Edits to a minibinder against a bacterial peptidase A2 domain-containing protein

The target was a bacterial peptidase A2 domain-containing protein, or possibly one domain of it: MSIEFPLRQKRTPFGLVSDPKIPVTIRLLRGDRRYYFLLDTGADFSLAPRRLAHQVGLDWEQLRASQVIGVEQRGVNARVGRLPIRVGPLDFTVRCFFVDALRTPFILGRADFLDHLILHIDPSARRIILDDIP

The starting binder had 86 residues: QEKREAEILKALLKIYDALDNQVDDEDGDDPDNDGKKVKLTKSDLKKLRAKAQEIYEEAKKNGMNKAIESMAKFLIDMVDELLKEQ

This is the structural model for those sequences.
């Protein structure tokens, strides 16, 4: 099975670059909401801000504590939980680090997601293709 | 007290969802809905902070579920950070 998304560009101070984000539907306690997640083959696990853990109904105090190494070798507090997501017509549950900070990127990593598909990033065609999905 | 905790949880989640719309986060924002975000004023943010503070104090005073206390405290911190950015 194949799912296709547009590959958009983002503006930086040094010019335009590809921005490989896809829309992900997450079931919040108050209803479904669409978030754009960066596809990141360099990330072992998915990442999201702590507020998302609260919004999906995870009990922050019960999540397994961990640390993510931040700037200057200092860890940023995070907790690991299972995050159900919907990408196109398909459902996944990914291990996700919920970072205890206001500004945390939304990232889909390899575990429970990219390791299970073929990712095509095609800047000339302006397409993202998630291919060979089981 | 369970009924009160349920009311408070609903209020907290509504504020969380509203603040989600106020975070200028390039990775989480929906680019197709960018122009439909409702911007909160400084006054609105201060009102939300006051509500979160009230909930935090009530949760501590009454020994409520620690999840509620944790949500309220983090919400105060988020609003304080947003206010500093304005």
């Amino acid at each position: 099975m194949s799912i296709e998304f547009p590959l958009r560009q983002k503006r930086t101070p040094f010019g335009l670059v590809s921005d490989p984000k896809i829309p992900v539907t997450i079931r919040l306690l108050r209803g479904d909401r669409r978030y754009y997640f960066l596809l990141d083959t360099g990330a072992d696990f998915s990442l999201a801000p702590r507020r998302l853990a609260h919004q999906v109904g995870l009990d922050w105090e019960q999540l397994r504590a961990s640390q993510v190494i931040g700037v200057e070798q200092r860890g940023v507090n995070a907790r690991v939980g299972r995050l159900p997501i919907r990408v196109g017509p398909l459902d996944f549950t990914v291990r996700c680090f919920f970072v205890d900070a206001l500004r945390t990127p939304f990232i889909l990593g390899r575990a429970d997601f990219l390791d299970h598909l073929i990712l095509h990033i095609d800047p000339s065609a302006r397409r993202i293709i998630l291919d060979d999905i089981p | 007290q369970e009924k009160r905790e349920a009311e408070i949880l609903k209020a907290l989640l509504k504020i969380y969802d509203a603040l989600d719309n106020q975070v200028d986060d390039e990775d989480g924002d929906d680019p197709d809905n960018d122009g439909k975000k409702v911007k909160l004023t400084k006054s609105d943010l201060k009102k939300l902070r006051a509500k979160a503070q009230e909930i935090y104090e009530e949760a501590k005073k009454n020994g409520m579920n620690k999840a509620i206390e944790s949500m309220a405290k983090f919400l105060i911190d988020m609003v304080d950070e947003l206010l500093k950015e304005q």

The site was rich in arginine, with target Arg30, Arg33, Arg34, Arg50, Arg51 and Arg103 spread over helix, strand and loop. Among them, target Tyr35, Tyr36, His54 and Leu102 offered surfaces for packing. The binder met this site with its first helix, the loop after it, and its third helix. Every structure here, like every gain, loss or tie, was a computational estimate and not a measurement. Each variant was made from the best binder so far, called the template, and compared with it.

The first variant was Glu26Trp + Glu81Leu. Binder Glu26 had only grazed target Lys21, while Glu81 lay against target Leu102. The variant underperformed in silico. Trp26 reached target Arg103 and Leu81 stayed against Leu102, but binder Asp20 lost its hydrogen bond to target Tyr35. Removing two acids may have been costly beside so basic a surface.

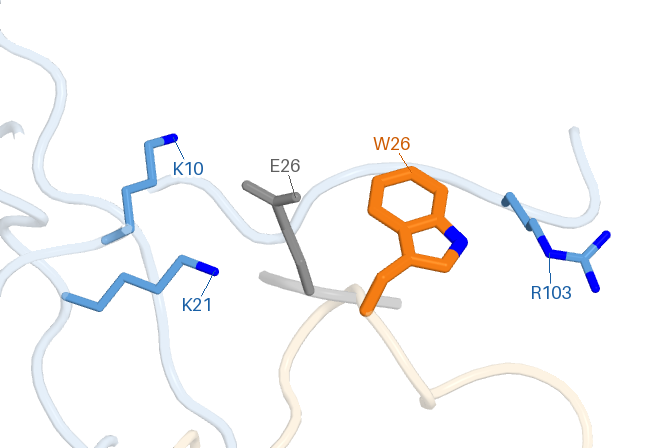
Glu26Trp is shown with the old side chain in gray, the new one in orange, and target Lys10, Lys21 and Arg103 in blue. Throughout, dashed lines are the polar contacts of just the one model drawn; some don't hold up in repeat predictions, and the text doesn't count them.

Val23His + Glu26Pro altered the first helix, where Val23 nestled among target Arg51, Leu102 and Arg103 and Glu26 sat at the margin. This pair underperformed the template by a wide margin. No reliable binding geometry emerged, so contacts could not explain the loss, although proline may have disrupted the helix.

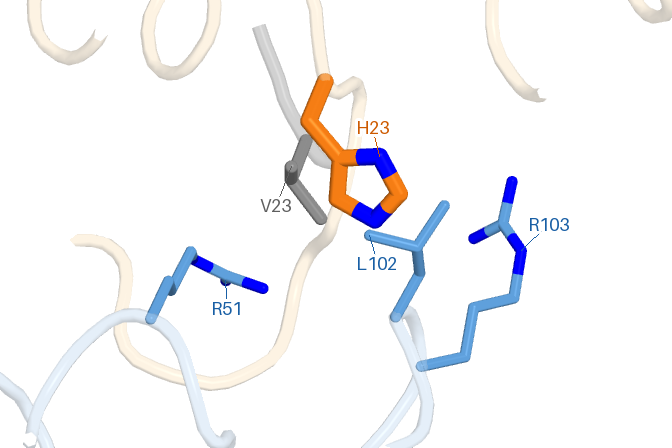
Val23His is shown with target Arg51, Leu102 and Arg103.

Lys14Pro + Asp17Asn changed two partners of target Arg30. Lys14 had rested on it, and Asp17 had formed a salt bridge with it while hydrogen bonding to target Gln55. In silico, the variant underperformed severely. Pro14 made no lasting contact, Asn17 only brushed Arg30, and binder Asp20 again lost its bond to target Tyr35. The missing charge, a proline in mid-helix, or both could have been responsible.

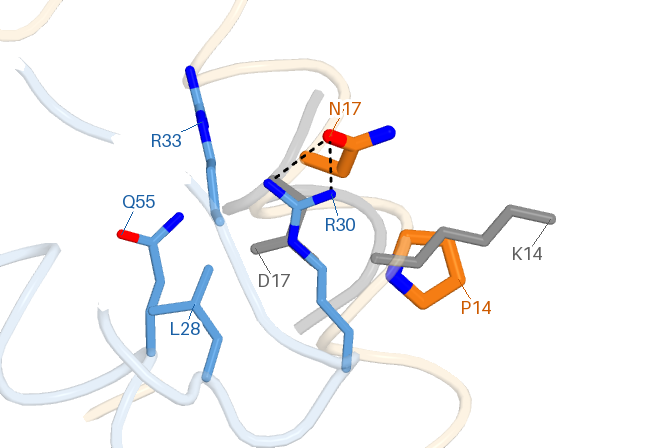
Lys14Pro + Asp17Asn is shown with target Leu28, Arg30, Arg33 and Gln55.

Asp17Ser + Leu82Tyr replaced the same aspartate and a third-helix leucine that touched target Leu102. It greatly underperformed the template and could not be placed on the target with confidence. A lost salt bridge or crowding by tyrosine was plausible, but there were no contacts to confirm either.

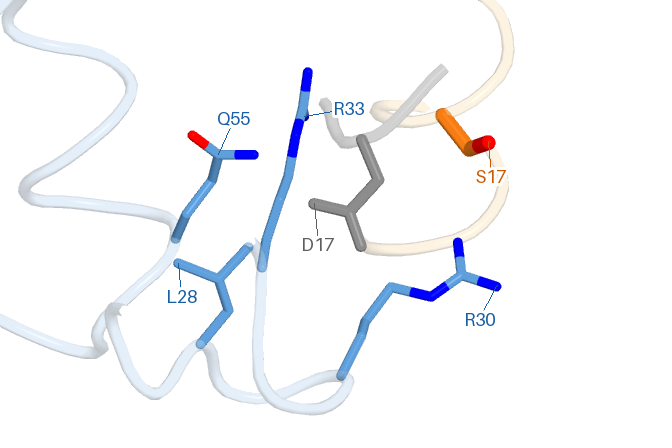
Asp17Ser appears beside target Leu28, Arg30, Arg33 and Gln55.

Asp27Ala + Glu85Gln replaced acids that formed salt bridges with target Lys21 and Arg103, respectively. The variant outperformed in silico and became the template. Ala27 lightly touched target Lys21, Tyr36 and Phe106, and Gln85 held Arg103 by a hydrogen bond. These contacts did not explain the gain, but evidently not every salt bridge was needed.

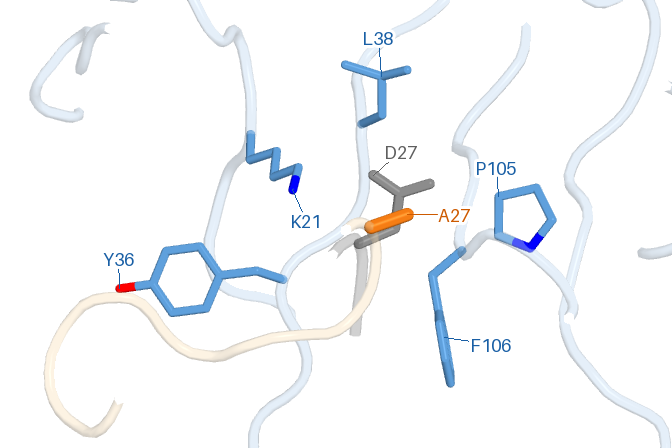
Asp27Ala is shown with target Lys21, Tyr36, Leu38, Pro105 and Phe106.

Val23Ile + Gln85Glu enlarged the valine lying against target Arg51 and Leu102 and restored the acid facing target Arg103. It outperformed the template, and both edits were carried forward. Ile23 touched all three residues and Glu85 regained its salt bridge, although a backbone hydrogen bond between binder Asp24 and Arg103 disappeared. Fuller packing or the recovered charge pair may have helped.

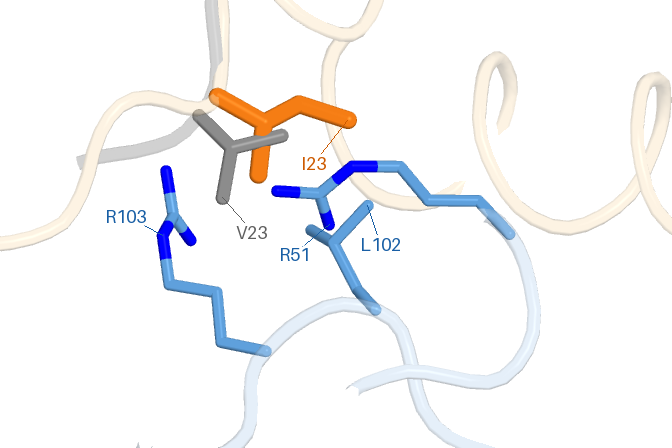
Val23Ile appears among target Arg51, Leu102 and Arg103.

Next came Asp17Glu + Phe74His. Asp17 had engaged target Arg30 and Gln55, and Phe74 had lain on target Arg50 and Arg51. Outperforming in silico, this variant took over as template. Glu17 kept the salt bridge to Arg30 but not the bond to Gln55, while His74 kept both arginine contacts and added target His54. Binder Ile23 no longer reached target Arg103. The longer acid or the more polar ring may have suited these charged surroundings, but their effects were not separated.

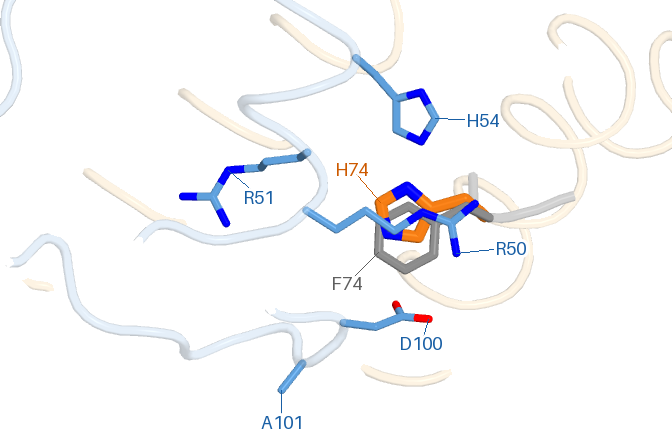
Phe74His is shown with target Arg50, Arg51, His54, Asp100 and Ala101.

Asp29Asn + Asn65Asp + Ala67Gln changed a loop acid paired with target Lys21, an asparagine with no stable partner, and an alanine that skimmed target Asp59. The result roughly matched the template, which was retained. Asn29 gave up the salt bridge and Asp65 remained unengaged, while Gln67 leaned on Asp59 and hydrogen bonded to the backbone of target Leu58. Gains and losses may have cancelled.

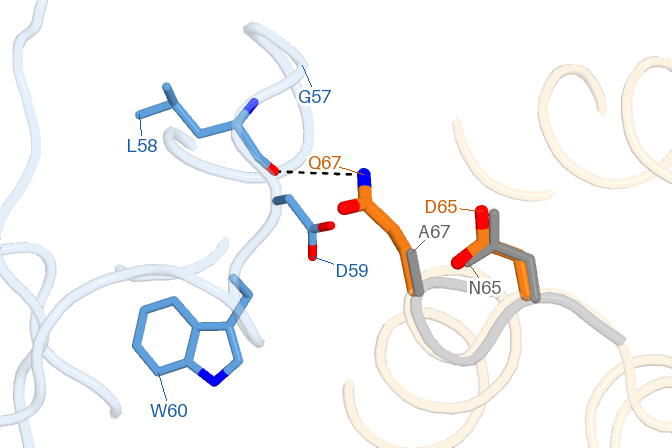
Asn65Asp + Ala67Gln is shown with target Gly57, Leu58, Asp59 and Trp60.

Ala67Gln + Ser70Gln paired the same alanine edit with a change to Ser70, which hydrogen bonded to target Arg50 and Glu61. Performance in silico was essentially level, and neither edit was kept. Gln67 rested on target Asp59 and Gln70 on Glu61, without the serine's hydrogen bonds. This edge of the interface appeared tolerant.

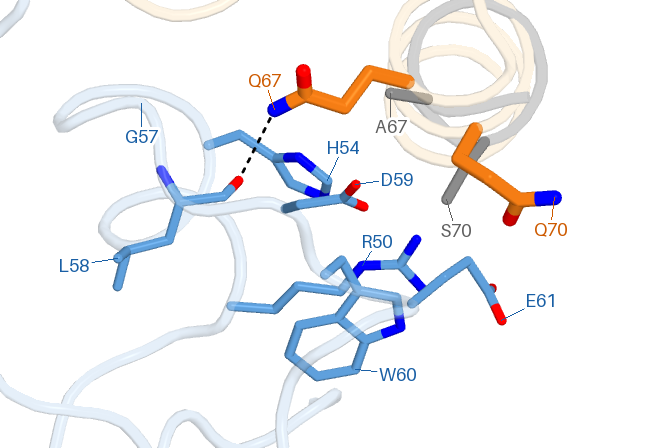
Ala67Gln + Ser70Gln appears with target residues including Arg50, His54, Asp59 and Glu61.

In Tyr16Val + Ala67Arg, the old tyrosine had spanned target Arg51, His54 and Gln55, and the alanine had lain just within reach of target Asp59. The variant about equalled the template without replacing it. Val16 lost Arg51 but kept the other two, and Arg67 contacted Asp59 and hydrogen bonded to the backbone of target Gly57. Either the ring was dispensable or new contacts made up for it.

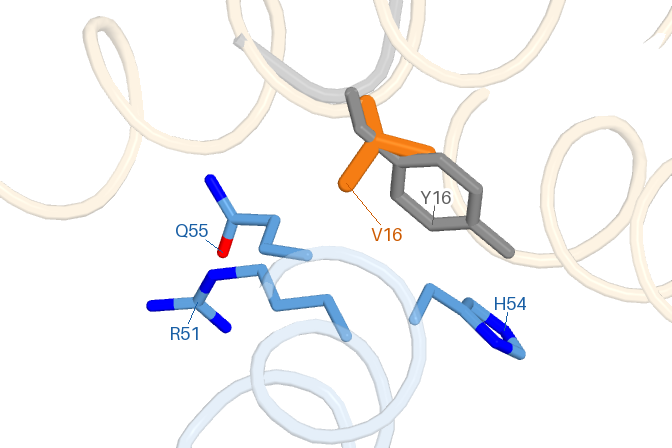
Tyr16Val is shown with target Arg51, His54 and Gln55.

Lys10Arg + Asp20Ile + Ser70Asp involved both interface helices. Asp20 had formed salt bridges with target Arg33 and Arg51 and hydrogen bonds with target Tyr35 and Gln55. Lys10 had grazed target Arg30, and Ser70 had bonded to target Arg50 and Glu61. The combination underperformed heavily in silico. Arg10 stayed marginal, Ile20 touched Arg33 and Gln55 without polar bonds, and Asp70 sat close to the like-charged Glu61. Both the dismantled network and the repulsion probably contributed.

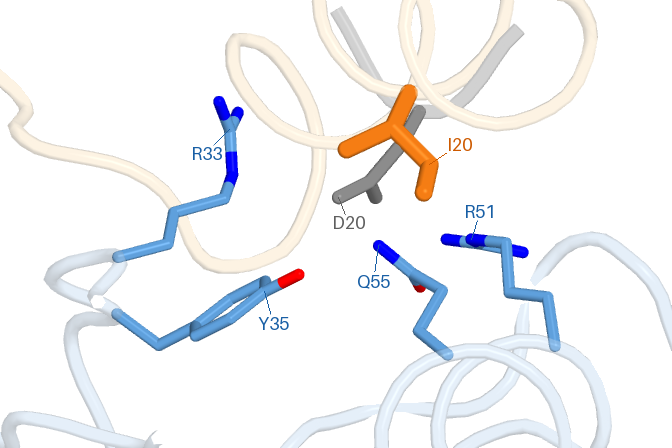
Asp20Ile appears with target Arg33, Tyr35, Arg51 and Gln55.

Ile23Val + Lys66Arg shortened the residue against target Arg51 and Leu102 and replaced a lysine that scarcely reached target Glu61. It made little difference in silico, and the template stood. Val23 kept both contacts and added packing and a backbone hydrogen bond with target Arg103, while Arg66 found no steady partner. Either branched side chain seemed acceptable at position 23.

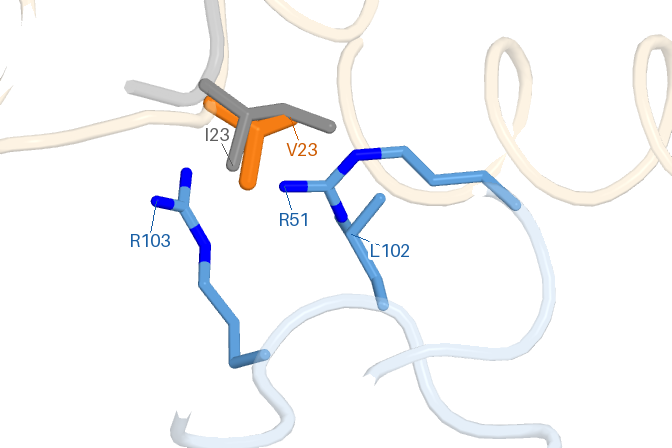
Ile23Val is shown with target Arg51, Leu102 and Arg103.

Tyr16Arg + Asp30Glu + Asp32Ser replaced the tyrosine on target Arg51, His54 and Gln55, along with two loop acids paired with target Arg34. It underperformed the template sharply. The binder shifted, Arg16 held only His54, and neither loop residue kept a stable contact. Binder Leu13 and Lys14 also left target Arg30. Loss of the loop's anchors, or a new positive charge near the target's arginines, may have displaced the binder.

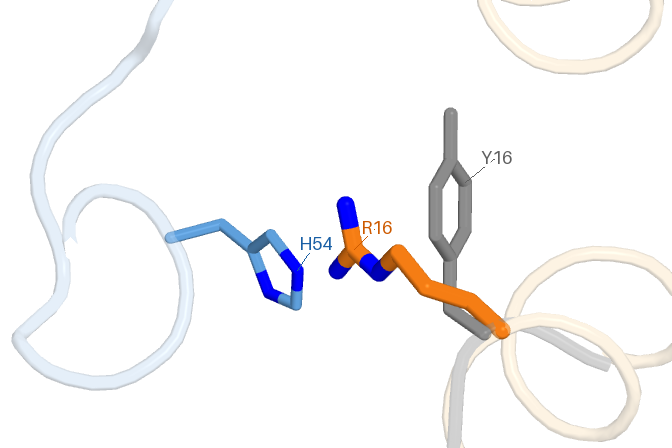
Tyr16Arg is shown beside target His54, with the old binder laid onto the new pose.

Asp24Ser + Ala27Gln + Pro31Ala reworked the end of the first helix and the loop. In the template, Asp24 paired with target Arg33 and Arg51, Ala27 had no stable partner, and Pro31 rested on target Arg8 and Tyr36. The variant outperformed in silico and was adopted. Ser24 hydrogen bonded to Arg51, and Gln27 to target Arg103. Ala31 settled against target Pro23, Arg34, Tyr35 and Tyr36, while binder Asp30 switched from Arg34 to Arg33. Main-chain hydrogen bonds now joined binder Ala31 to target Arg34 and binder Asp29 to target Tyr36. Unlike proline, alanine has a backbone NH, which may have let the loop pair with the target strand, though no edit was tested alone.

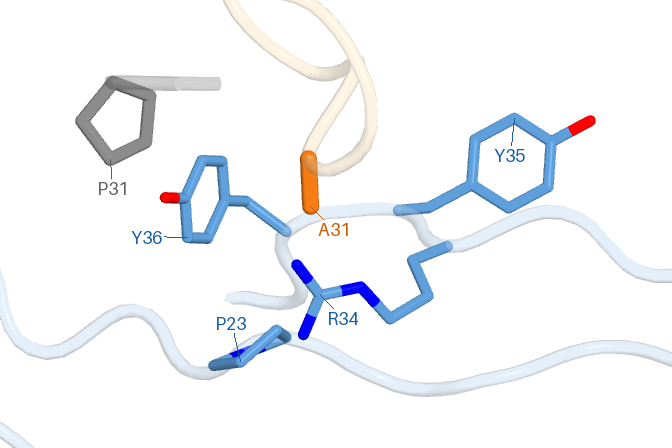
Pro31Ala is shown with target Pro23, Arg34, Tyr35 and Tyr36, with the old binder laid onto the new pose.

Asp20Trp + Ile23Trp replaced the acid bridging target Arg33 and Arg51 and the isoleucine against target Arg51 and Leu102. This variant underperformed by a large margin. The binder moved, leaving Trp20 on Arg51 and Trp23 on target Arg103, and the hydrogen bonds of binder Ser24 and Gln27 were lost. Two indole rings were probably too bulky here, and neither could supply the missing charge.

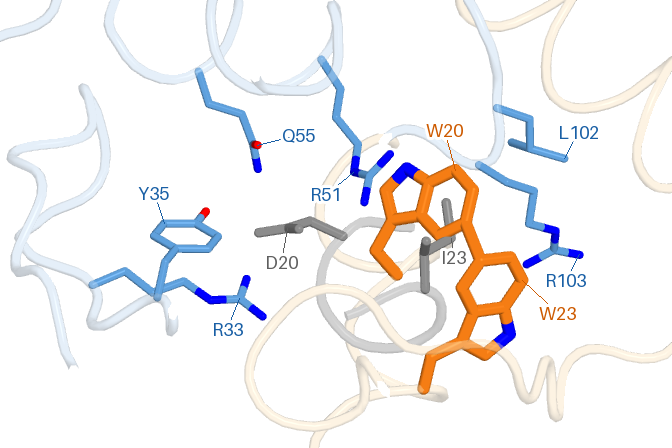
Asp20Trp + Ile23Trp appears with target Arg33, Tyr35, Arg51, Gln55, Leu102 and Arg103.

Asp20Met + Asp29Phe exchanged the same bridging acid and the loop acid paired with target Lys21. It underperformed in silico. Met20 lay against target Tyr35, Arg51, Leu52, Gln55 and Phe106. Phe29 kept the main-chain bond to target Tyr36 and touched target Lys21, Pro105 and Phe106. The added nonpolar contact apparently did not repay the lost salt bridges and hydrogen bonds.

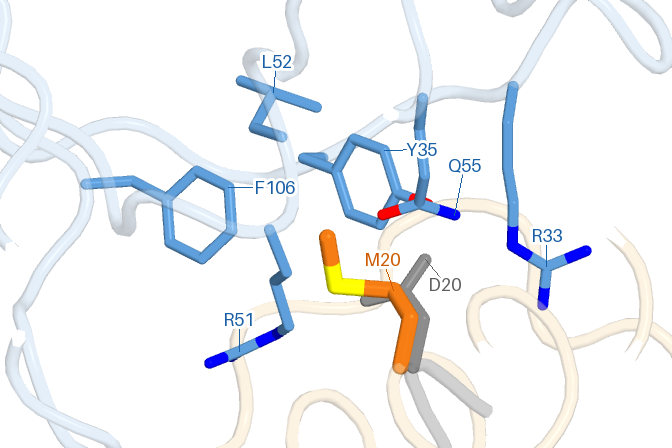
Asp20Met is shown with target Arg33, Tyr35, Arg51, Leu52, Gln55 and Phe106.

The best design therefore carried Asp17Glu + Val23Ile + Asp24Ser + Asp27Gln + Pro31Ala + Phe74His. It far outperformed the starting binder in silico, and its interface was predicted with confidence.

Its sequence was: QEKREAEILKALLKIYEALDNQISDEQGDDADNDGKKVKLTKSDLKKLRAKAQEIYEEAKKNGMNKAIESMAKHLIDMVDELLKEQ

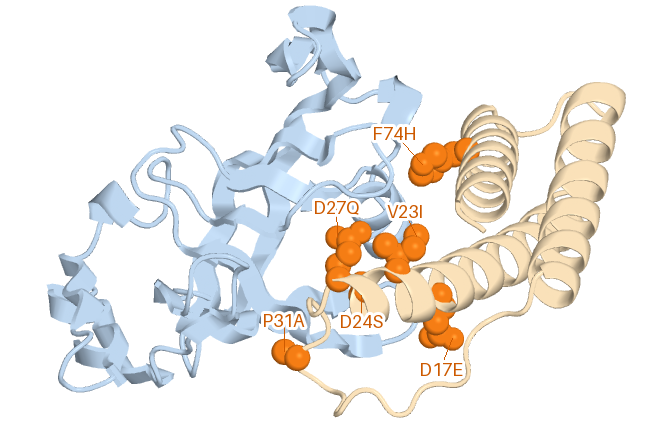
The final complex is shown with the target in pale blue, the binder in pale orange, and side chains that differ from the start as orange spheres.

For this target, the predictions favored well-placed acids on the binder's first helix: aspartate at position 20, between target Arg33 and Arg51, and glutamate or aspartate at 17, facing target Arg30. They favored isoleucine or valine at 23 against target Arg51 and Leu102, a patch also covered by the unedited binder Met78. Neutral hydrogen-bonding residues at 24 and 27 did well together with alanine at 31, in an acidic loop whose backbone paired with target Arg34 and Tyr36. Binder His74 and Glu85 served on the third helix, while position 67 appeared permissive. The predictions disfavored variants with proline in the first helix, a neutral residue at 17, a hydrophobic residue at 20, a ring at 23, or arginine at 16 combined with changes to the loop acids at 30 and 32. Because every variant held several edits, each single-position preference remained an inference.